# Nanobody substitutions against a putative quinol monooxygenase

The target, a putative quinol monooxygenase from Alteromonadaceae: GRSDAFTRGGFAIMPHATAPLSLMLYVVEKEVSLKKIILSGYIDVPNDQIKLVKSALPKHIELTQQENGCLTFKVTQRTNEPNIFDVYEEFVDKEAFEKHQKRVSNSDWGIASKNALRHYVITEV

The starting nanobody, numbered sequentially along its chain: QVQLQESGGGLVQPGGSLRLSCAASGTNVQYVPMGWYRQAPGKERELVASISILGTINYAESVEGRFTISRDNVKNTLYLQMNSLKPEDTAMYYCRDDFSGSWGQGTQVTVSS

Here is the predicted structure of the unmutated complex.
């Protein structure tokens, strides 16, 4: 009946293997997270590794601040608890945070801090 | 010192299931990327499944739909649920803290034909 014309006039009438540009933009927008990633907390460094971690920190901060999508990055050693480094990080989205994590694991900082125990709160806003 | 201890391997018939566990100390499985790897005799060690800090999971194509990686943050333990096991899954299975690069000793999984 005439209802077939309305059904055929909907999205179902676009049978192309390549989606139209508007659908492709919809899919890209749906996959793109606009939520910032905020990580805060601290790491607990074994006493015999504090000097190694501390010496690697300046370059770690420098490299992180150069990363696309890094909005804020602060790592501060506590005065009264020298084994504790407070961490505050903001990244523009999930992808930027994940790329940062991958870089860090293979970096001099990652190697120096591999035995540190991590205590984080991670929020998507 | 990161320490990882795998368990749960064994001998199982094709189509069977096993659940591997990796008890961790010196690291917090919630806040580092973790992975399961396997090595069959004469082959290179290969990634089976990984989980990121944010919970993003990746599987090797050969196991997707059959294996499930998960973690218990209270027990500080990583798991690999292996269903519909095939002879090709026979290997030594290793847990890895992908941040520190630390490996466990491995647990053998043998799927008899």
């Amino acid at each position: 009946g005439r209802s077939d014309a309305f059904t055929r006039g909907g999205f179902a009438i676009m049978p192309h293997a390549t989606a139209p540009l508007s659908l492709m933009l919809y899919v890209v927008e749906k996959e793109v997270s606009l939520k910032k990633i905020i990580l805060s907390g601290y790491i607990d460094v074994p006493n015999d590794q504090i000097k190694l971690v501390k010496s690697a920190l300046p370059k770690h901060i420098e490299l992180t601040q150069q990363e696309n999508g890094c909005l804020t990055f602060k790592v501060t050693q506590r005065t009264n608890e020298p084994n504790i480094f407070d961490v505050y990080e903001e990244f523009v989205d999930k992808e930027a945070f994940e790329k940062h994590q991958k870089r860090v694991s293979n970096s001099d900082w990652g190697i120096a801090s591999k035995n540190a125990l991590r205590h984080y709160v991670i929020t998507e806003v | 010192q990161v320490q990882l201890q795998e368990s749960g391997g064994g001998l199982v018939q094709p189509g069977g299931s096993l659940r591997l566990s990796c008890a961790a100390s010196g690291t917090n499985v919630q806040y580092v990327p973790m992975g399961w790897y396997r090595q069959a005799p004469g082959k290179e060690r290969e990634l089976v499944a990984s989980i990121s800090i944010l919970g993003t999971i990746n599987y090797a194509e050969s196991v997707e739909g059959r294996f499930t990686i998960s973690r218990d943050n209270v027990k500080n333990t990583l798991y690999l649920q292996m269903n519909s096991l095939k002879p090709e899954d026979t290997a030594m299975y290793y847990c890895r803290d992908d941040f520190s690069g630390s490996w466990g000793q491995g647990t053998q999984v043998t799927v008899s034909s």

All structures and binding effects described here come from a structure prediction model, not from experiments.

## CDR3 position 99 and its surroundings

What happens when the starting nanobody takes G26T and F99Q? Predicted affinity is far lower. The binder's Phe99 rests against target residues Val104, Ser105, Gly110 and Arg118, while its Gly26 only grazes the target's Asn115 and Leu117. The candidate cannot be placed reliably on the target. Trading a nonpolar ring for a polar amide is a plausible cause, though G26T may also contribute.

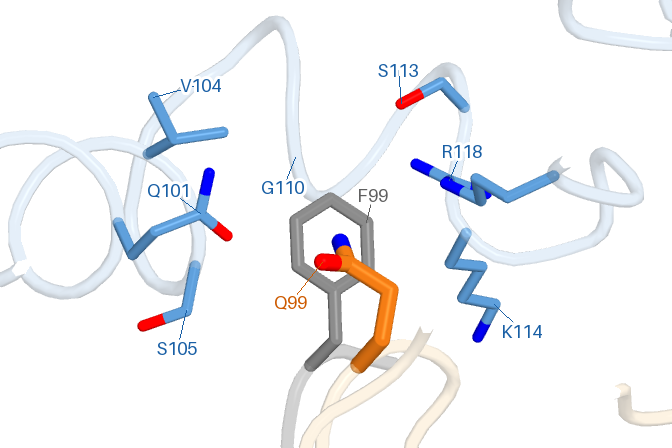
F99Q near target Val104, Ser105, Gly110 and Arg118, with the old side chain in gray, the new one in orange and target residues in blue. The close-ups each come from a single predicted structure, whose polar contacts are dashed; some don't hold up in repeat predictions, and the text doesn't count them.

How does S52K fare together with F99L? Predicted affinity is about the same, so the starting design remains the current lead. The binder's Lys52 lies against target Glu98, where Ser52 made a hydrogen bond, and its Leu54 loses touch with that glutamate. In CDR3, Leu99 keeps the contacts with target Val104, Ser105 and Arg118 but misses Gly110. An aromatic ring appears dispensable here.

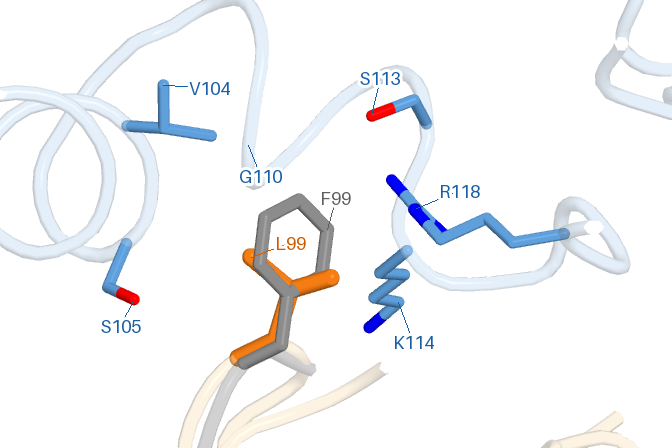
F99L among target Val104, Ser105, Gly110 and Arg118.

What if S52K is paired with F99A? This candidate comes out far behind in the prediction. No dependable binding pose emerges. It differs from the previous candidate only in having alanine instead of leucine at binder position 99, which isolates that difference. A lone methyl group is probably too small to cover the target surface around Val104 and Arg118.

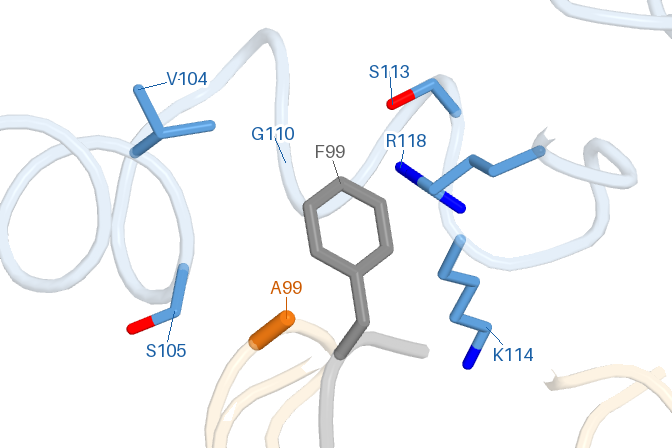
F99A beside target Val104, Ser105, Gly110 and Arg118.

## CDR2 and CDR3 along the target helices

What do I53L and S100R do to the starting design? The nanobody is predicted to bind much more weakly. In the current lead, Ile53 touches target Gln101 and Ser100 touches target Lys114, but the candidate's placement is too uncertain to show what replaces those contacts. Arginine might repel the lysine, or leucine's different branching might fit poorly.

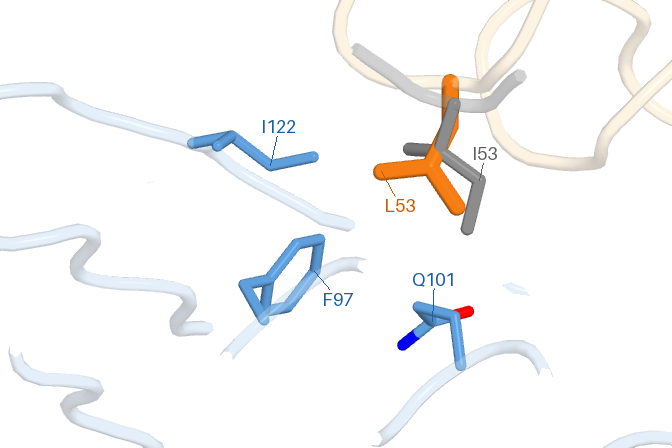
I53L with target Phe97, Gln101 and Ile122.

How does CDR2 respond to S52T and I53F? The modelled interface deteriorates. The binder's Thr52 keeps the hydrogen bond to target Glu98 and adds packing against it. Its Phe53 reaches beyond target Gln101 to Leu39, Phe97, Tyr120 and Ile122, while its Leu54 loses Ile122. Binder backbone hydrogen bonds to target Lys94 and Gln101 also appear. These contacts, mostly gains, do not explain the result, although a rigid ring could crowd the site.

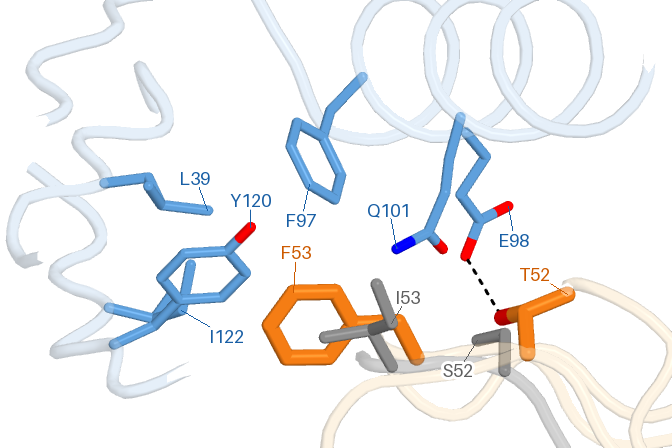
I53F and S52T among target Leu39, Phe97, Glu98, Gln101, Tyr120 and Ile122.

And if S52T is combined with I53M? Predicted affinity is higher, and this candidate becomes the current lead. The binder's Thr52 again bonds to and lies against target Glu98, which its Leu54 no longer touches. Its Met53 adds target Phe97, Tyr120 and Ile122 to the Gln101 contact that isoleucine had. Since the previous candidate also carries S52T, methionine is favored over phenylalanine here, perhaps because a flexible chain adapts to this largely nonpolar patch. Threonine's own contribution is not isolated.

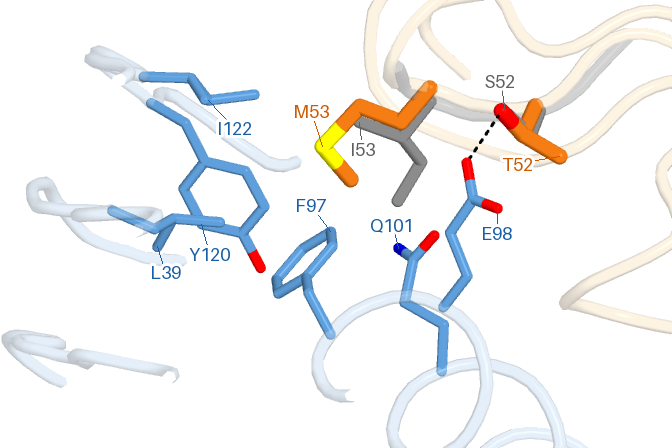
I53M and S52T beside target Phe97, Glu98, Gln101, Tyr120 and Ile122.

With those two substitutions in place, what follows from L54V and F99Y? The pair is computed to be strongly unfavorable. The binder's shorter Val54 keeps target Lys94 and Phe97, gaining Glu98 and a backbone hydrogen bond to Lys94, but gives up Ile37 and Ile122. Its Tyr99 hydrogen bonds to target Arg118 and loses Ser105, and its Thr56 no longer bonds to target Lys94. The new polar contacts may be poor compensation for lost nonpolar packing.

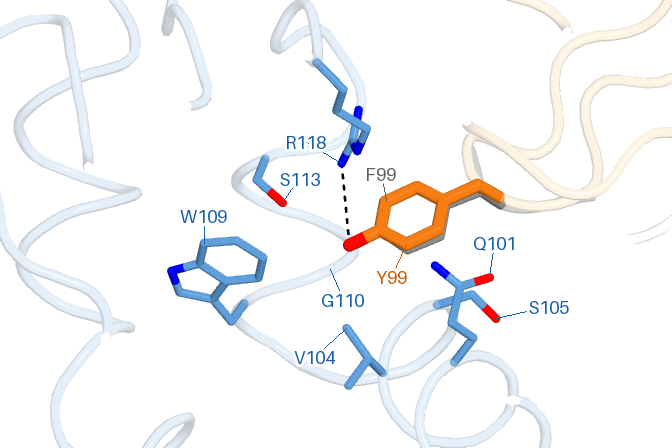
F99Y near target Val104, Ser105, Trp109 and Arg118.

Where do T56L and S100A leave the design? They come out roughly level in the prediction and are not carried forward. The binder's Leu56 leans on target Glu98 in place of threonine's hydrogen bonds to Lys94 and Glu98. Its Ala100 meets target Lys114 just as serine does. Neither hydroxyl seems essential, at least in this combination.

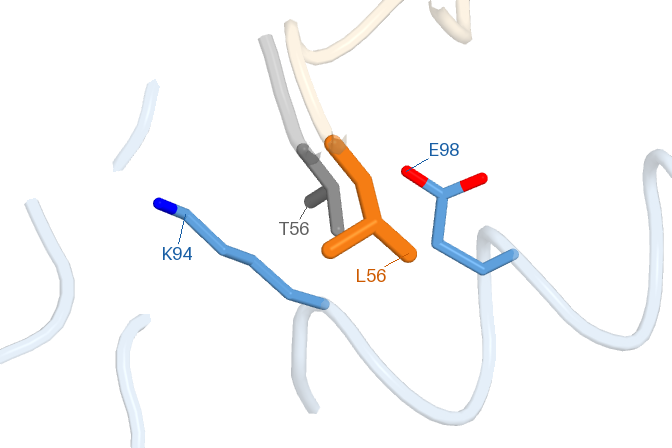
T56L next to target Lys94 and Glu98.

What about acidic side chains at the same positions, T56D and S100E? Predicted affinity is much lower, and no trustworthy pose is found. The binder's Asp56 would bring a negative charge near target Glu98, threonine's former partner, so repulsion is possible. Its Glu100 could in principle pair with target Lys114, but a nearby opposite charge does not guarantee a useful salt bridge.

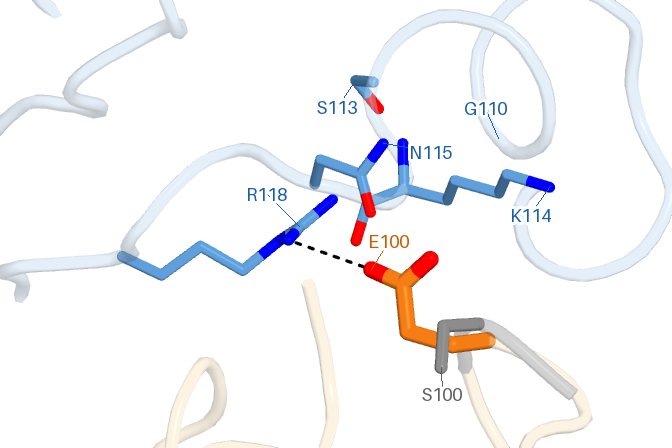
S100E near target Ser113, Lys114, Asn115 and Arg118.

How do T52N and L54K affect the current lead? The modelled interface deteriorates severely, leaving the nanobody without a clear position on the target. The binder's Leu54 normally sits among target Ile37, Lys94, Phe97 and Ile122. Lysine would put a positive charge in mostly nonpolar surroundings beside another lysine, which is probably costly. Asparagine at binder position 52 may also disturb the bond to target Glu98.

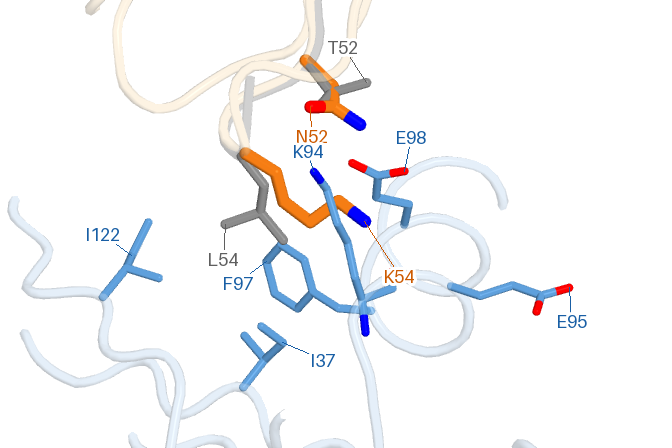
L54K and T52N laid onto the earlier design's pose, with target Ile37, Lys94, Phe97, Glu98 and Ile122.

## The three loops between helix and strand

What is the effect of P33H with D98Y? The candidate is predicted to bind far more weakly. The binder's Pro33 only brushes target Gln101, and its replacement finds no lasting partner. Binder position 98 stays at the fringe of target Ser105 with either side chain. Next door, the binder's Phe99 loses target Val104 and Ser105 and picks up Lys114, suggesting that residues with little direct contact can matter by shaping the loops.

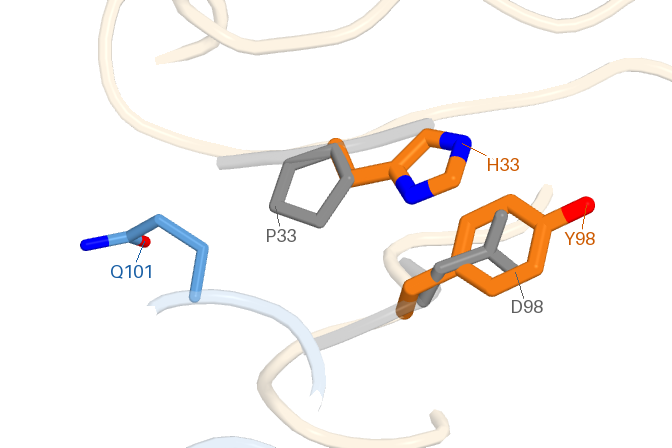
D98Y and P33H shown with target Gln101.

How does CDR1 respond to Y31E and V32Y? This pair comes out far behind in the prediction, with no reliable pose. The binder's Tyr31 lies on target Arg118 and Tyr120 and hydrogen bonds to the Tyr120 backbone, whereas its Val32 hardly reaches target Arg118. Glutamate probably cannot replace a ring lying against this strand, though the added bulk at position 32 may share the blame.

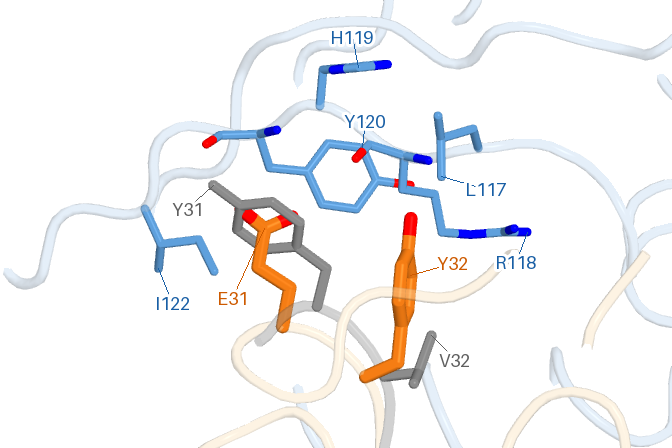
Y31E and V32Y laid onto the earlier design's pose, beside target Arg118, His119 and Tyr120.

What comes of T52S together with T56Y? The combination is computed to be highly unfavorable. The binder's Ser52 keeps the hydrogen bond to target Glu98 but not the packing. Its Tyr56 rests on target Lys94 without threonine's bonds to Lys94 and Glu98. Elsewhere, binder Leu54 parts from target Ile37 and binder Ser100 from target Lys114, so the nanobody may be sitting differently.

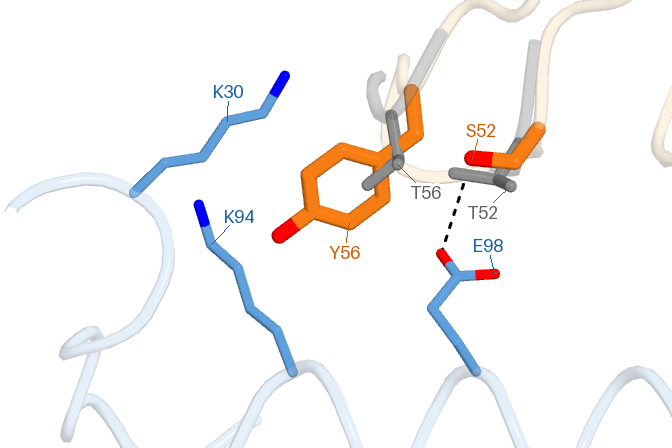
T56Y and T52S with target Lys30, Lys94 and Glu98.

How do T27P and Y31F compare with the current lead? Predicted affinity is far lower. The binder's Phe31 stays on target Arg118 and Tyr120, losing the bond to the Tyr120 backbone while its own backbone bonds to target Gln101. Binder Pro27 and Asn28 settle against target Leu117, and that asparagine bonds to the target backbone at Ala116 and Arg118. However, binder Met53 loses target Tyr120, and binder Ser100 loses target Lys114. This mixed picture does not readily explain so large a drop.

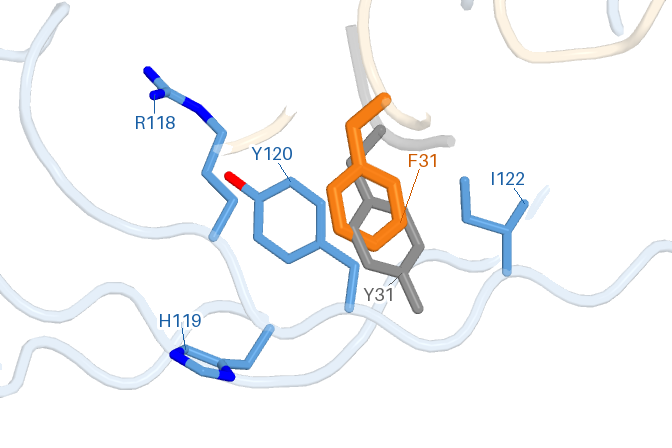
Y31F against target Arg118, His119, Tyr120 and Ile122.

What happens with V32W and F99M? The modelled interface improves, and both substitutions join the current lead. Where valine scarcely met the target, the binder's Trp32 covers target Gln101, Val104 and Arg118 and hydrogen bonds to Ser105. Its Met99 contacts target Gly110 and Arg118, giving up Val104 and Ser105. The backbone of binder Tyr31 gains a bond to target Gln101, while binder Ser100 leaves target Lys114. The new side chains seem to share the patch that phenylalanine occupied, and neither can be credited alone.

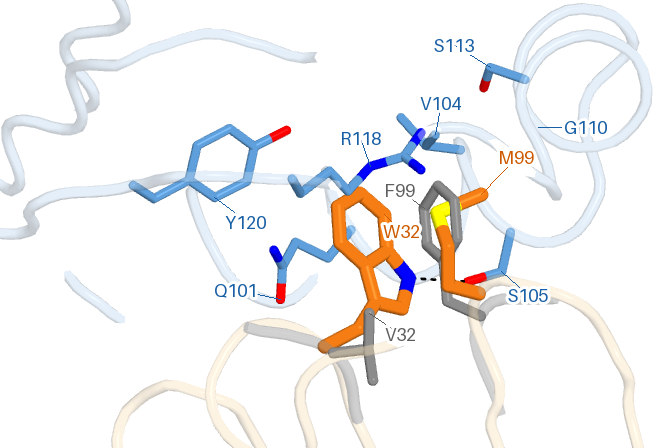
F99M and V32W among target Gln101, Val104, Ser105, Gly110 and Arg118.

## CDR1 and the surrounding contacts

Starting from this design, what do Y31F and W32Y do? The candidate is predicted to bind more weakly. The binder's Tyr32 bonds to the target backbone at Ala116 and Arg118 but abandons tryptophan's contacts with Gln101, Val104 and Ser105. Its Phe31 keeps the strand packing, exchanging bonds to target Gln101 and Tyr120 for one to Arg118. Binder Met99 and Ser100 gain contacts, yet binder Met53 and Leu54 both lose target Ile122. The nanobody may be shifting at the expense of its CDR2 packing.

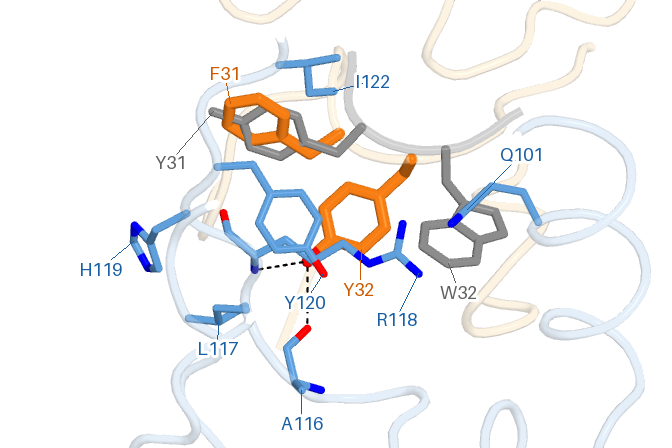
Y31F and W32Y with target Gln101, Ala116, Arg118, His119 and Tyr120.

How does the pairing of N28S and P33L turn out? It falls far behind in the prediction. The binder's Asn28 bonds to the backbone of target Arg118, and its Pro33 rests on target Gln101, but neither replacement holds a consistent contact. The bonds from binder Tyr31 to target Gln101 and from binder Trp32 to target Ser105 vanish too. Asparagine's reach, proline's rigidity or both may help position CDR1.

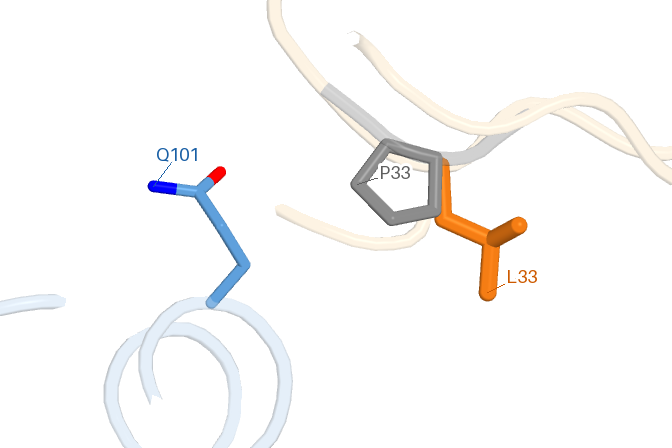
P33L shown with target Gln101.

What results from Y31I and L54A? Predicted affinity is much lower, and the complex has no well-defined arrangement. The binder loses both the ring that lies along target Arg118, His119 and Tyr120 and the leucine that reaches target Ile37, Phe97 and Ile122. The replacements are nonpolar, which suggests that size and shape also matter at one or both sites.

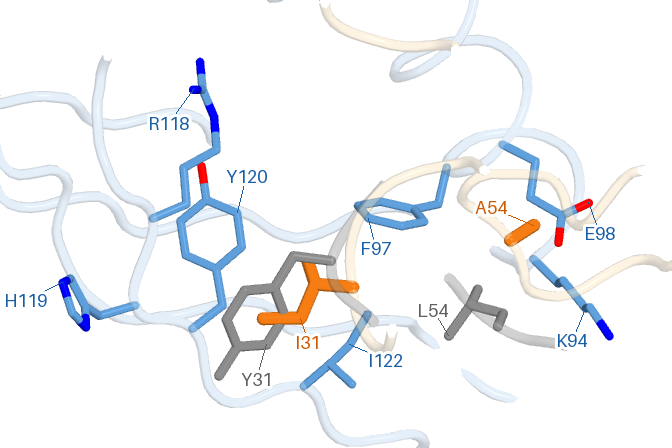
Y31I and L54A laid onto the earlier design's pose, near target Lys94, Phe97, Arg118, Tyr120 and Ile122.

What does Y31F do alongside G101R? The nanobody is predicted to bind more tightly, and both substitutions are kept. The binder's Phe31 loses the bond to the backbone of target Tyr120 but retains the strand packing and its backbone bond to target Gln101. The binder's Arg101 hydrogen bonds to the backbone of target Ser105, where glycine had no stable contact. That bond is a plausible source of the gain, but neither substitution is tested alone.

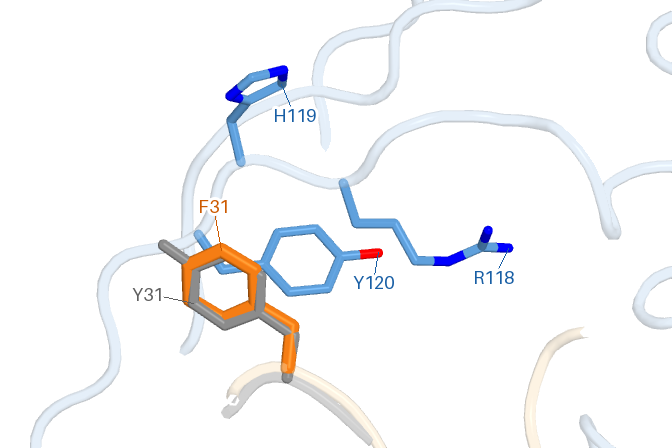
Y31F beside target Arg118, His119 and Tyr120.

## The whole interface

The best design overall carries Y31F, V32W, S52T, I53M, F99M and G101R. It comes out far ahead of the starting nanobody in the prediction, and its interface is modelled with confidence.

Its sequence: QVQLQESGGGLVQPGGSLRLSCAASGTNVQFWPMGWYRQAPGKERELVASITMLGTINYAESVEGRFTISRDNVKNTLYLQMNSLKPEDTAMYYCRDDMSRSWGQGTQVTVSS

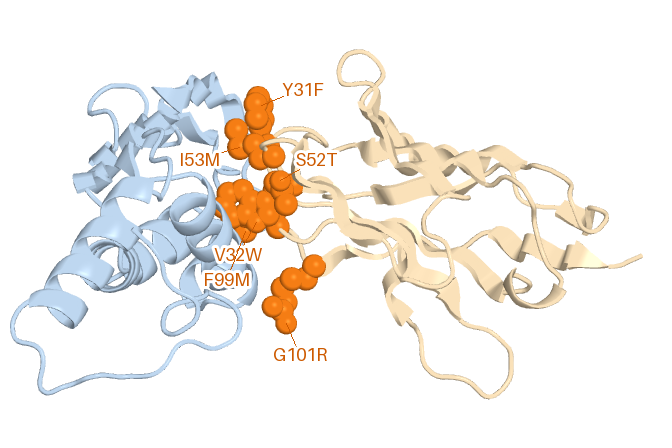
The final complex, with the target in pale blue, the binder in pale orange and the side chains that differ from the start as orange spheres.

In CDR1, the predictions favor an aromatic ring at position 31, lying along the target strand from Arg118 to Tyr120. Tyrosine serves, and phenylalanine's outcome varies with the accompanying substitution. They also favor tryptophan at 32, bridging the target's helix and strand, with the binder's Asn28 and Pro33 left in place.

In CDR2, the preferred side chains are a flexible methionine at 53 and leucine at 54, which cover the target's nonpolar patch around Phe97 and Ile122. Threonines at 52 and 56 bond to target Glu98, although leucine at 56 appears tolerable.

In CDR3, the predictions favor a sizeable nonpolar residue at 99, which is methionine in the best design, a small residue at 100, and arginine at 101 reaching the backbone of target Ser105.

They argue against alanine at binder position 99. With less certainty, because the substitutions come in pairs, they also disfavor polar groups at 99, loss of the ring at 31, shorter side chains at 54, tyrosine at 56 or 98, and charges at 54, 56 or 100.